# Designing a minibinder against MraZ

The target is the transcriptional regulator MraZ from Acetobacteraceae.

Target sequence: MILRPSHTLPCVEAWPSAVFAHLTQPLDRLDMFSDEHDDLAAALYADAYPIDPDREGRIILPDFLREHAGLTDSATAAFMGVGRTFQIWEPKAAEQRRAEARLRSRRISLPTSQSGGAQ

Starting binder: SPPPPRVRLNLRVELAPALDENGGEVLAITPRALVDALRAAGYRFKSEDEAYAEVRRMLREAAQ

This is the structural model for those sequences.
Amino acid sequence: MILRPSHTLPCVEAWPSAVFAHLTQPLDRLDMFSDEHDDLAAALYADAYPIDPDREGRIILPDFLREHAGLTDSATAAFMGVGRTFQIWEPKAAEQRRAEARLRSRRISLPTSQSGGAQ
Amino acid sequence: SPPPPRVRLNLRVELAPALDENGGEVLAITPRALVDALRAAGYRFKSEDEAYAEVRRMLREAAQ
Repeated sequence: MILRPSHTLPCVEAWPSAVFAHLTQPLDRLDMFSDEHDDLAAALYADAYPIDPDREGRIILPDFLREHAGLTDSATAAFMGVGRTFQIWEPKAAEQRRAEARLRSRRISLPTSQSGGAQ
Repeated sequence: SPPPPRVRLNLRVELAPALDENGGEVLAITPRALVDALRAAGYRFKSEDEAYAEVRRMLREAAQ
């Protein structure tokens, strides 16, 4: 799997490797010799951390990702499934994000949220 | 603004201390912490062995 910092949220994104390969498809629409292509490629790959479970089934969470999510002083992390990926959050920040998502959902008249956030 | 995300799973997972290949201190996500988090979220397993086997399978599949 691939771990990376979210560019917009204070969380770590966890991607199955096959799903992450589809994230890079927009590079094919840019001139491969342009500055725009090089900037996007650097943004997508520079902070991507490929990781697999070790022999004991453990997944190491590198310090730079833990710091990005605000987990330096936290003994726990919140995992939230989002589509085919999941996010790793500081627990209080995750609670705030879920509360914000519920408020937005009411304003746009979506169906009621599922228990545990699944549909 | 984008549509709200579908949050399918919400788990509280304990982070465990570990050492990297260079001897640096890191935190890790362990099968035990995942089993404990799933149980706290209401998941039920027939046995402890089945719980660990399922979590290890899920982690292996996510690594592919």

All structures and effects described here are computed predictions, and none comes from measurement.

## The binder's second helix

The first step changes V to T at position 7 and A to L at position 62. Binder V7 has no lasting target contact, and A62 only grazes target M1, P16 and S17. Under these substitutions, predicted affinity goes up, and this design becomes the parent. T7 stays free, while L62 packs against target M1, P16 and F86 and hydrogen-bonds to the S17 backbone. Binder L59 also reaches target P53. Leucine plausibly covers a nonpolar patch that alanine is too short to fill.

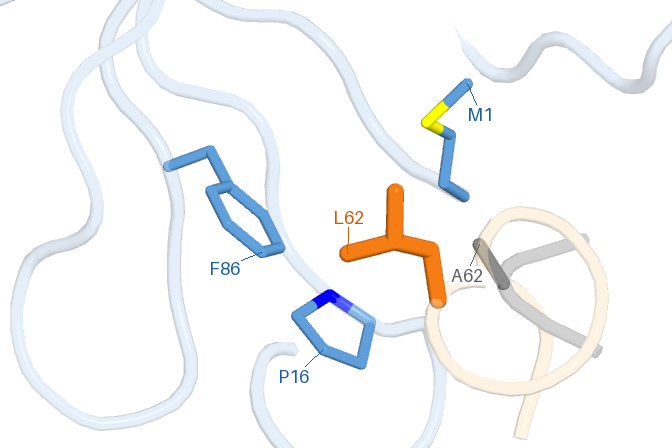
A to L at position 62 beside target M1, P16 and F86, with the old side chain gray, the new one orange and target residues blue. Only one of the repeated predictions is pictured each time, with dashes for its possible hydrogen bonds; the description keeps to bonds found in a majority of the models.

## The strands and adjoining loop

Next come L to Q at position 11 and R to E at position 12, in the first strand. Binder L11 pairs with the backbone of target F79, while R12 lies against target A78 and P91 and forms a salt bridge with E95. The mutant should bind less avidly than the parent, which is retained. Q11 keeps the pairing, and E12 touches target P91 and hydrogen-bonds to T76. The salt bridge disappears, the binder shifts, and its L27 loses target L61 and R66. Charge repulsion from target E95 may contribute.

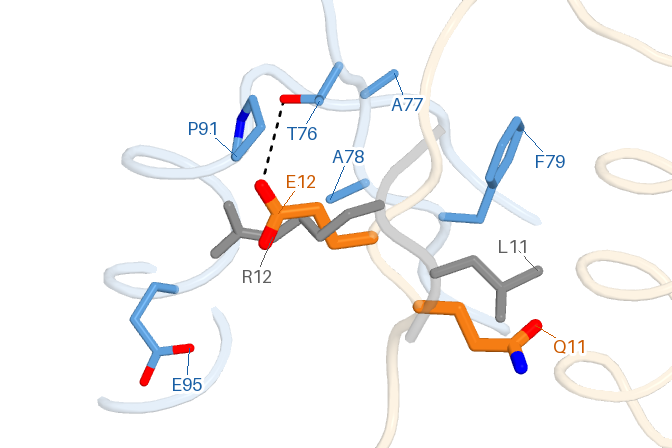
R to E at position 12 and L to Q at position 11, with target T76, F79, P91 and E95.

The same residues, facing target F79 and E95, now change from L to A at position 11 and R to L at position 12. If these changes are made, binding is likely to be poorer, so the parent stays. No reliable pose emerges. Leucine cannot form the salt bridge, and alanine may support the strand less well.

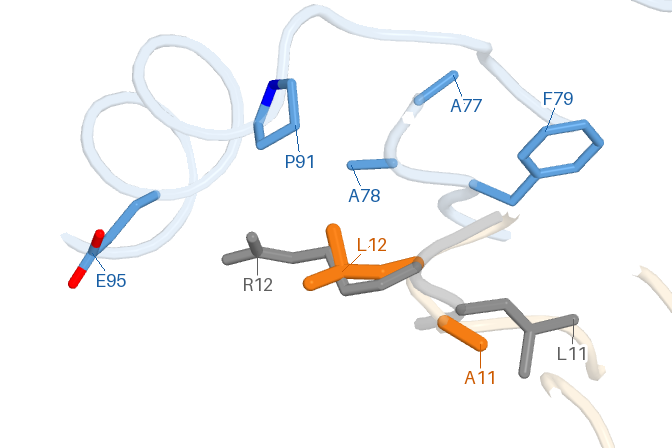
R to L at position 12 and L to A at position 11, with target A78, F79, P91 and E95.

This step combines L to R at position 11, R to M at position 12 and L to I at position 15. Beyond the first strand's contacts, binder L15 rests on target A75, T76 and A77, with a backbone hydrogen bond to A75. With all three introduced, we expect much looser binding and keep the parent. The binder cannot be placed with confidence, leaving the cause open, though the charge facing target E95 is again missing.

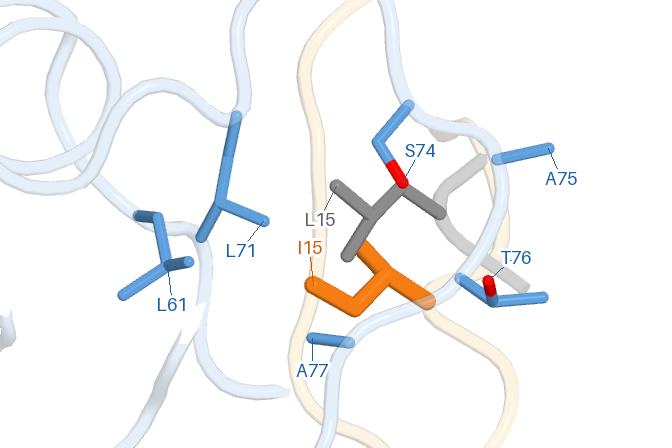
L to I at position 15, with target A75, T76 and A77.

Next are L to Y at position 11, L to F at position 27 and L to S at position 34. Binder L11 pairs with target F79, L27 pairs with target L61 and lies against R66, and L34 has no regular contact. The predicted effect is strongly unfavorable for binding, and the set is dropped. The pose is uncertain; replacing three leucines might disturb the binder's own fold.

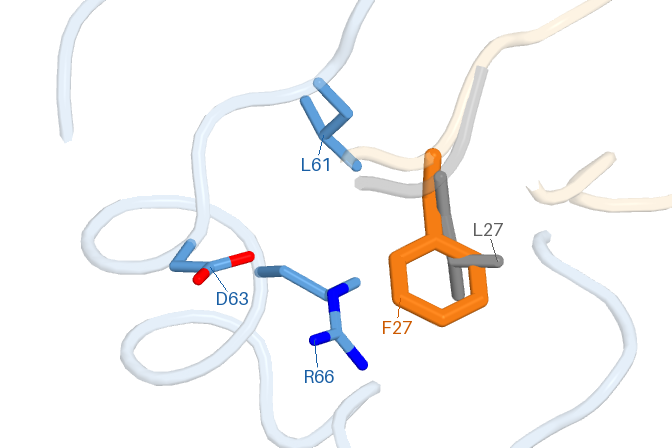
L to F at position 27, with target L61, D63 and R66.

The following step changes L to K at both positions 15 and 19. Binder L15 covers target A75 to A77, and L19 brushes target I60. Under this pair, predicted affinity falls sharply, and the parent stands. No dependable pose is found. Charged lysines are probably poor replacements beside these largely nonpolar surfaces.

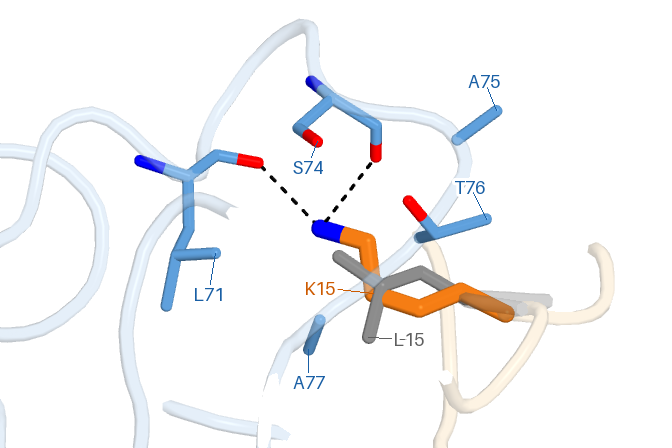
L to K at position 15, with target L71, A75, T76 and A77.

## The N-terminal loop and strand contacts

This step makes T to Q at position 7, E to R at position 14 and L to M at position 27. Binder T7 is free, E14 skims target A75 and T76, and L27 meets target L61 and R66. The mutant should bind more avidly, and it becomes the parent. Q7 now packs against target G83, while R14 and M27 keep their predecessors' contacts. The added loop contact may help, but no substitution is tested alone.

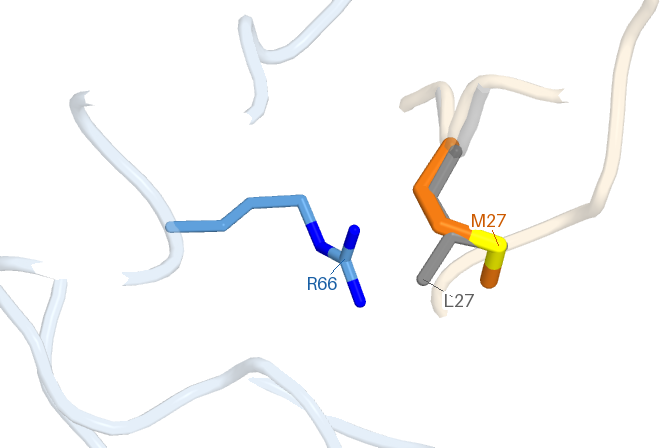
L to M at position 27, with target R66.

Next come P to L at position 5 and R to T at position 6. Binder P5 makes no persistent contact, and R6 leans on target F86. If both are made, binding is likely to be better, so both are carried forward. L5 settles against target F79 and F86, although binder L9 loses F86. T6 packs against target P16, R84 and T85 and hydrogen-bonds to the backbone of V82 and G83. The pair seems to anchor the loop, with leucine covering the aromatic rings and compact threonine allowing close backbone contact.

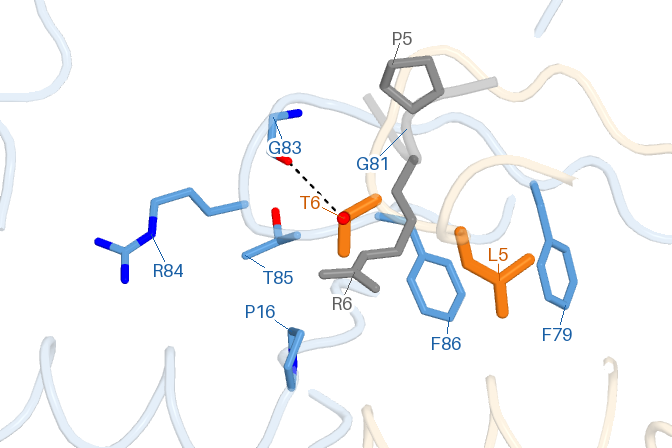
R to T at position 6 and P to L at position 5, with target P16, F79, G83, R84, T85 and F86.

## The helices and C-terminus

This step changes L to W at position 34 and A to S at position 63. Binder L34 only just reaches target F79, and the A63 backbone hydrogen-bonds to target S17. With these introduced, we expect steady binding, and the parent stays. W34 packs against target F79, while S63 bonds to target D52 instead of S17. The added packing and exchanged bond apparently bring no net benefit.

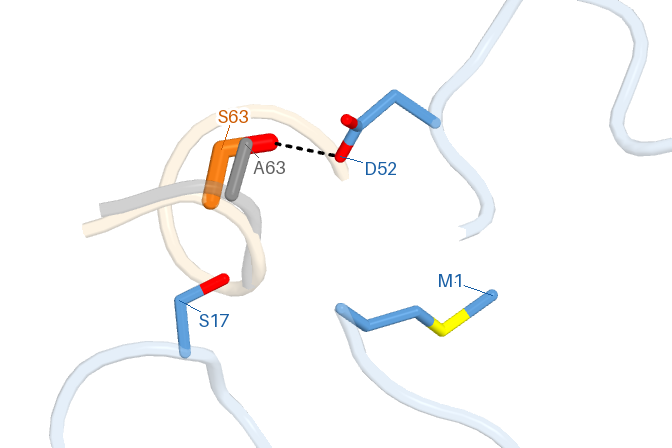
A to S at position 63, with target M1, S17 and D52.

Next are L to M at position 34 and Q to E at position 64, where the old residues lightly touch target F79 and target S17 and A18, respectively. The predicted effect is unfavorable for binding, and neither is kept. M34 remains marginal, E64 gains a backbone hydrogen bond with target A18, and binder L59 loses target P53. That lost packing may outweigh the new bond.

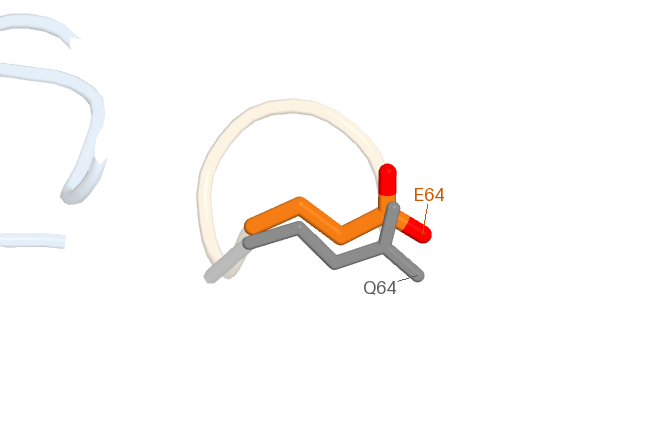
Q to E at position 64, with no target residue close enough to be drawn.

## Across the loops, strands and second helix

This step makes T to M at position 6 and V to T at position 13. Binder T6 grips target P16 and the V82 to T85 loop, while V13 pairs with target A77 and packs against F79. Under these substitutions, predicted affinity goes down, and the parent remains. T13 keeps valine's contacts. M6 instead lies on target F79 and F86, and binder L5 loses F86. Despite new contacts from binder Q7 and L59, losing threonine's hydrogen bonds is a likely cost.

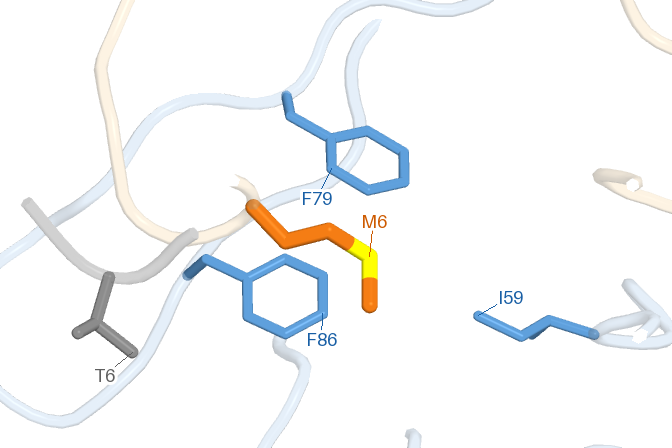
T to M at position 6, with target I59, F79 and F86 and the old binder laid onto the new pose.

Next come V to L at position 13, V to I at position 26 and L to A at position 62. Binder V13 meets target A77 and F79, V26 touches target I60, and L62 covers target M1, P16 and F86 and bonds to S17. The mutant should bind less avidly and is set aside. L13 and I26 preserve their contacts, but A62 barely reaches its patch. Binder A63 gains contacts, while T6 loses target P16 and L59 loses target P53. This fits the earlier suggestion that position 62 benefits from nonpolar bulk.

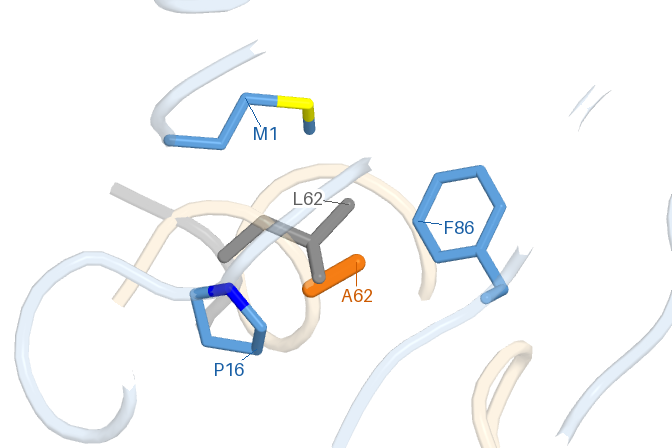
L to A at position 62, with target M1, P16 and F86.

The following step changes Q to S at position 7 and M to P at position 27. In this parent, Q7 skims target G81 and G83, and M27 pairs with target L61 and lies against R66. If both are made, binding is likely to be comparable, so the parent is kept. P27 still touches target R66 but, lacking an amide hydrogen, loses the pairing. A backbone bond from S7 to target G81 and packing of binder I29 against target L61 may compensate.

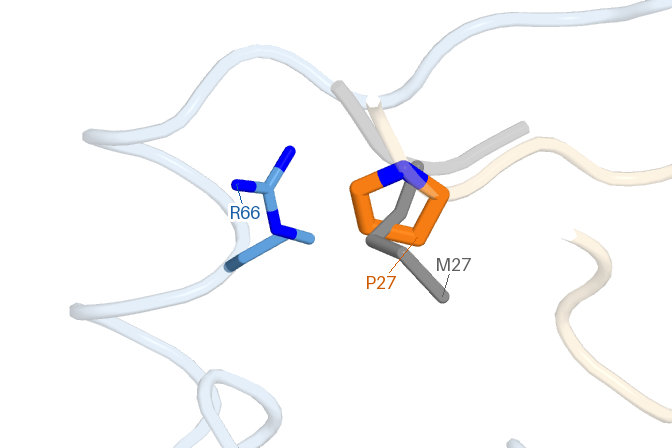
M to P at position 27, with target R66.

Next are N to D at position 10 and V to Y at position 13. Binder N10 grazes target F79, E95 and R98, and V13 sits against target A77 and F79. With these introduced, we expect far looser binding and retain the parent. Y13 keeps valine's contacts, and D10 gains a backbone bond with target F79 and packing against R98. The contacts do not explain the drop, though tyrosine's bulk or aspartate's charge near target E95 could matter.

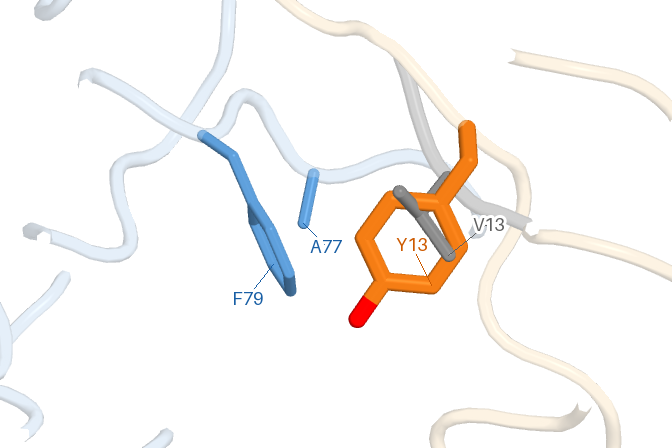
V to Y at position 13, with target A77 and F79.

This step makes R to M at position 8 and N to M at position 10. Binder R8 only brushes target G81, and N10 is loosely near target F79, E95 and R98. The predicted effect is favorable for binding, and this design becomes the parent. M8 hydrogen-bonds to the backbone of target G81, while M10 packs against target M80, A94 and R98. Flexible, nonpolar methionine probably suits that surface, including the arginine's hydrocarbon stem, though the two changes are not separated.

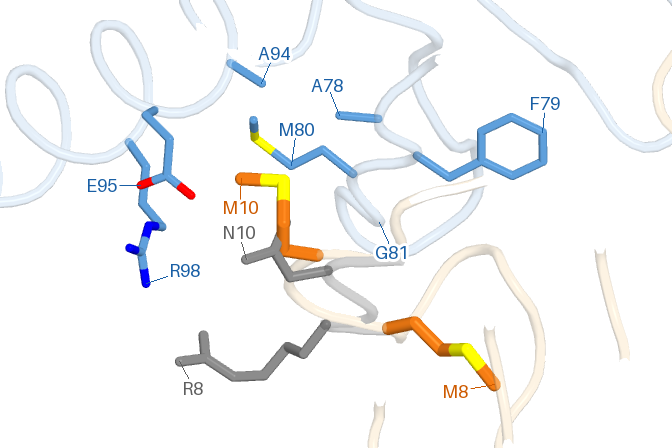
N to M at position 10 and R to M at position 8, with target M80, G81, A94 and R98.

Next come L to V at position 9 and I to T at position 29. Binder L9 skims target F79 to G81, while I29 pairs with target I59 and packs against F79. Under this pair, predicted affinity holds steady, and the parent stays. V9 remains peripheral, T29 keeps both contacts, and binder P31 trades target R58 for E56. Threonine, branched like isoleucine, seems able to preserve the strand.

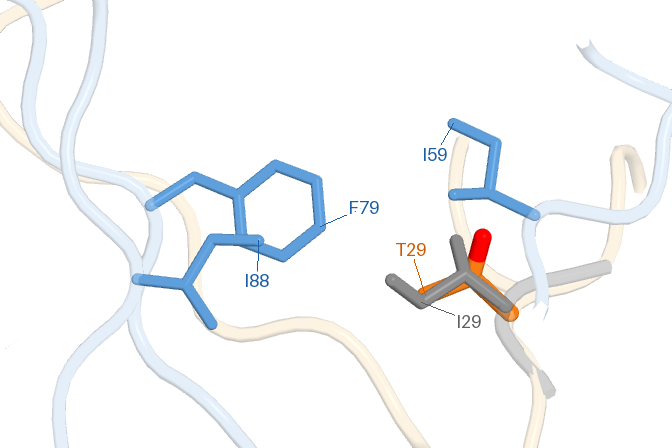
I to T at position 29, with target I59, F79 and I88.

This step changes T to K at position 6 and R to F at position 12. Binder T6 holds target P16 and V82 to T85, and R12 forms the salt bridge with target E95. The mutant should bind far less avidly and is not kept. K6 retains only target R84, and F12 packs against target A78, P91 and E95 without charge pairing. Binder L5 also loses target F79, and A63 its bond to target S17. Removing two polar anchors together probably explains the decline.

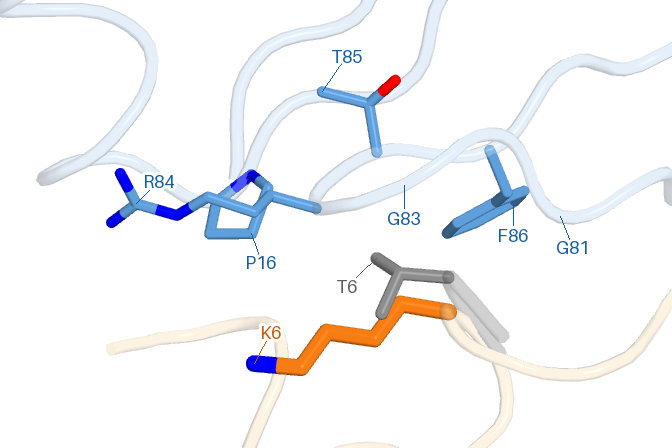
T to K at position 6, with target P16, G83, R84 and T85.

## The whole interface

The best design, predicted to bind far better than the start and with a confidently modelled interface, is: SPPPLTQMLMLRVRLAPALDENGGEVMAITPRALVDALRAAGYRFKSEDEAYAEVRRMLRELAQ

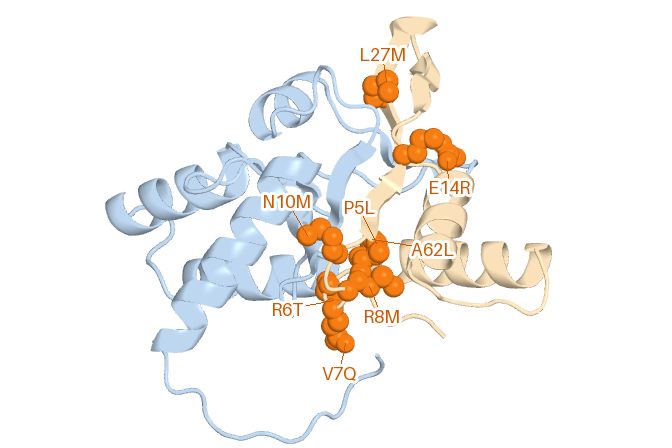
The final complex, with the target pale blue, the binder pale orange and side chains that differ from the start as orange spheres.

The predictions favor backbone pairing from binder positions 8, 11, 13 and 15 to target G81, F79, A77 and A75, and from positions 27 and 29 to target L61 and I59. Around this framework, they favor nonpolar side chains: L5 against target F79 and F86, M10 against target M80, A94 and R98, and L62 against target M1, P16 and F86. Compact, polar T6 suits the target's V82 to T85 loop, and positively charged R12 suits target E95.

Changes to avoid appear to include long side chains at position 6, loss of the charge at 12, alanine at 62, and replacement of L11, V13 or L15. Each is tested only alongside other substitutions, so its individual cost is uncertain. Positions 7, 9, 27, 29 and 63 appear more tolerant.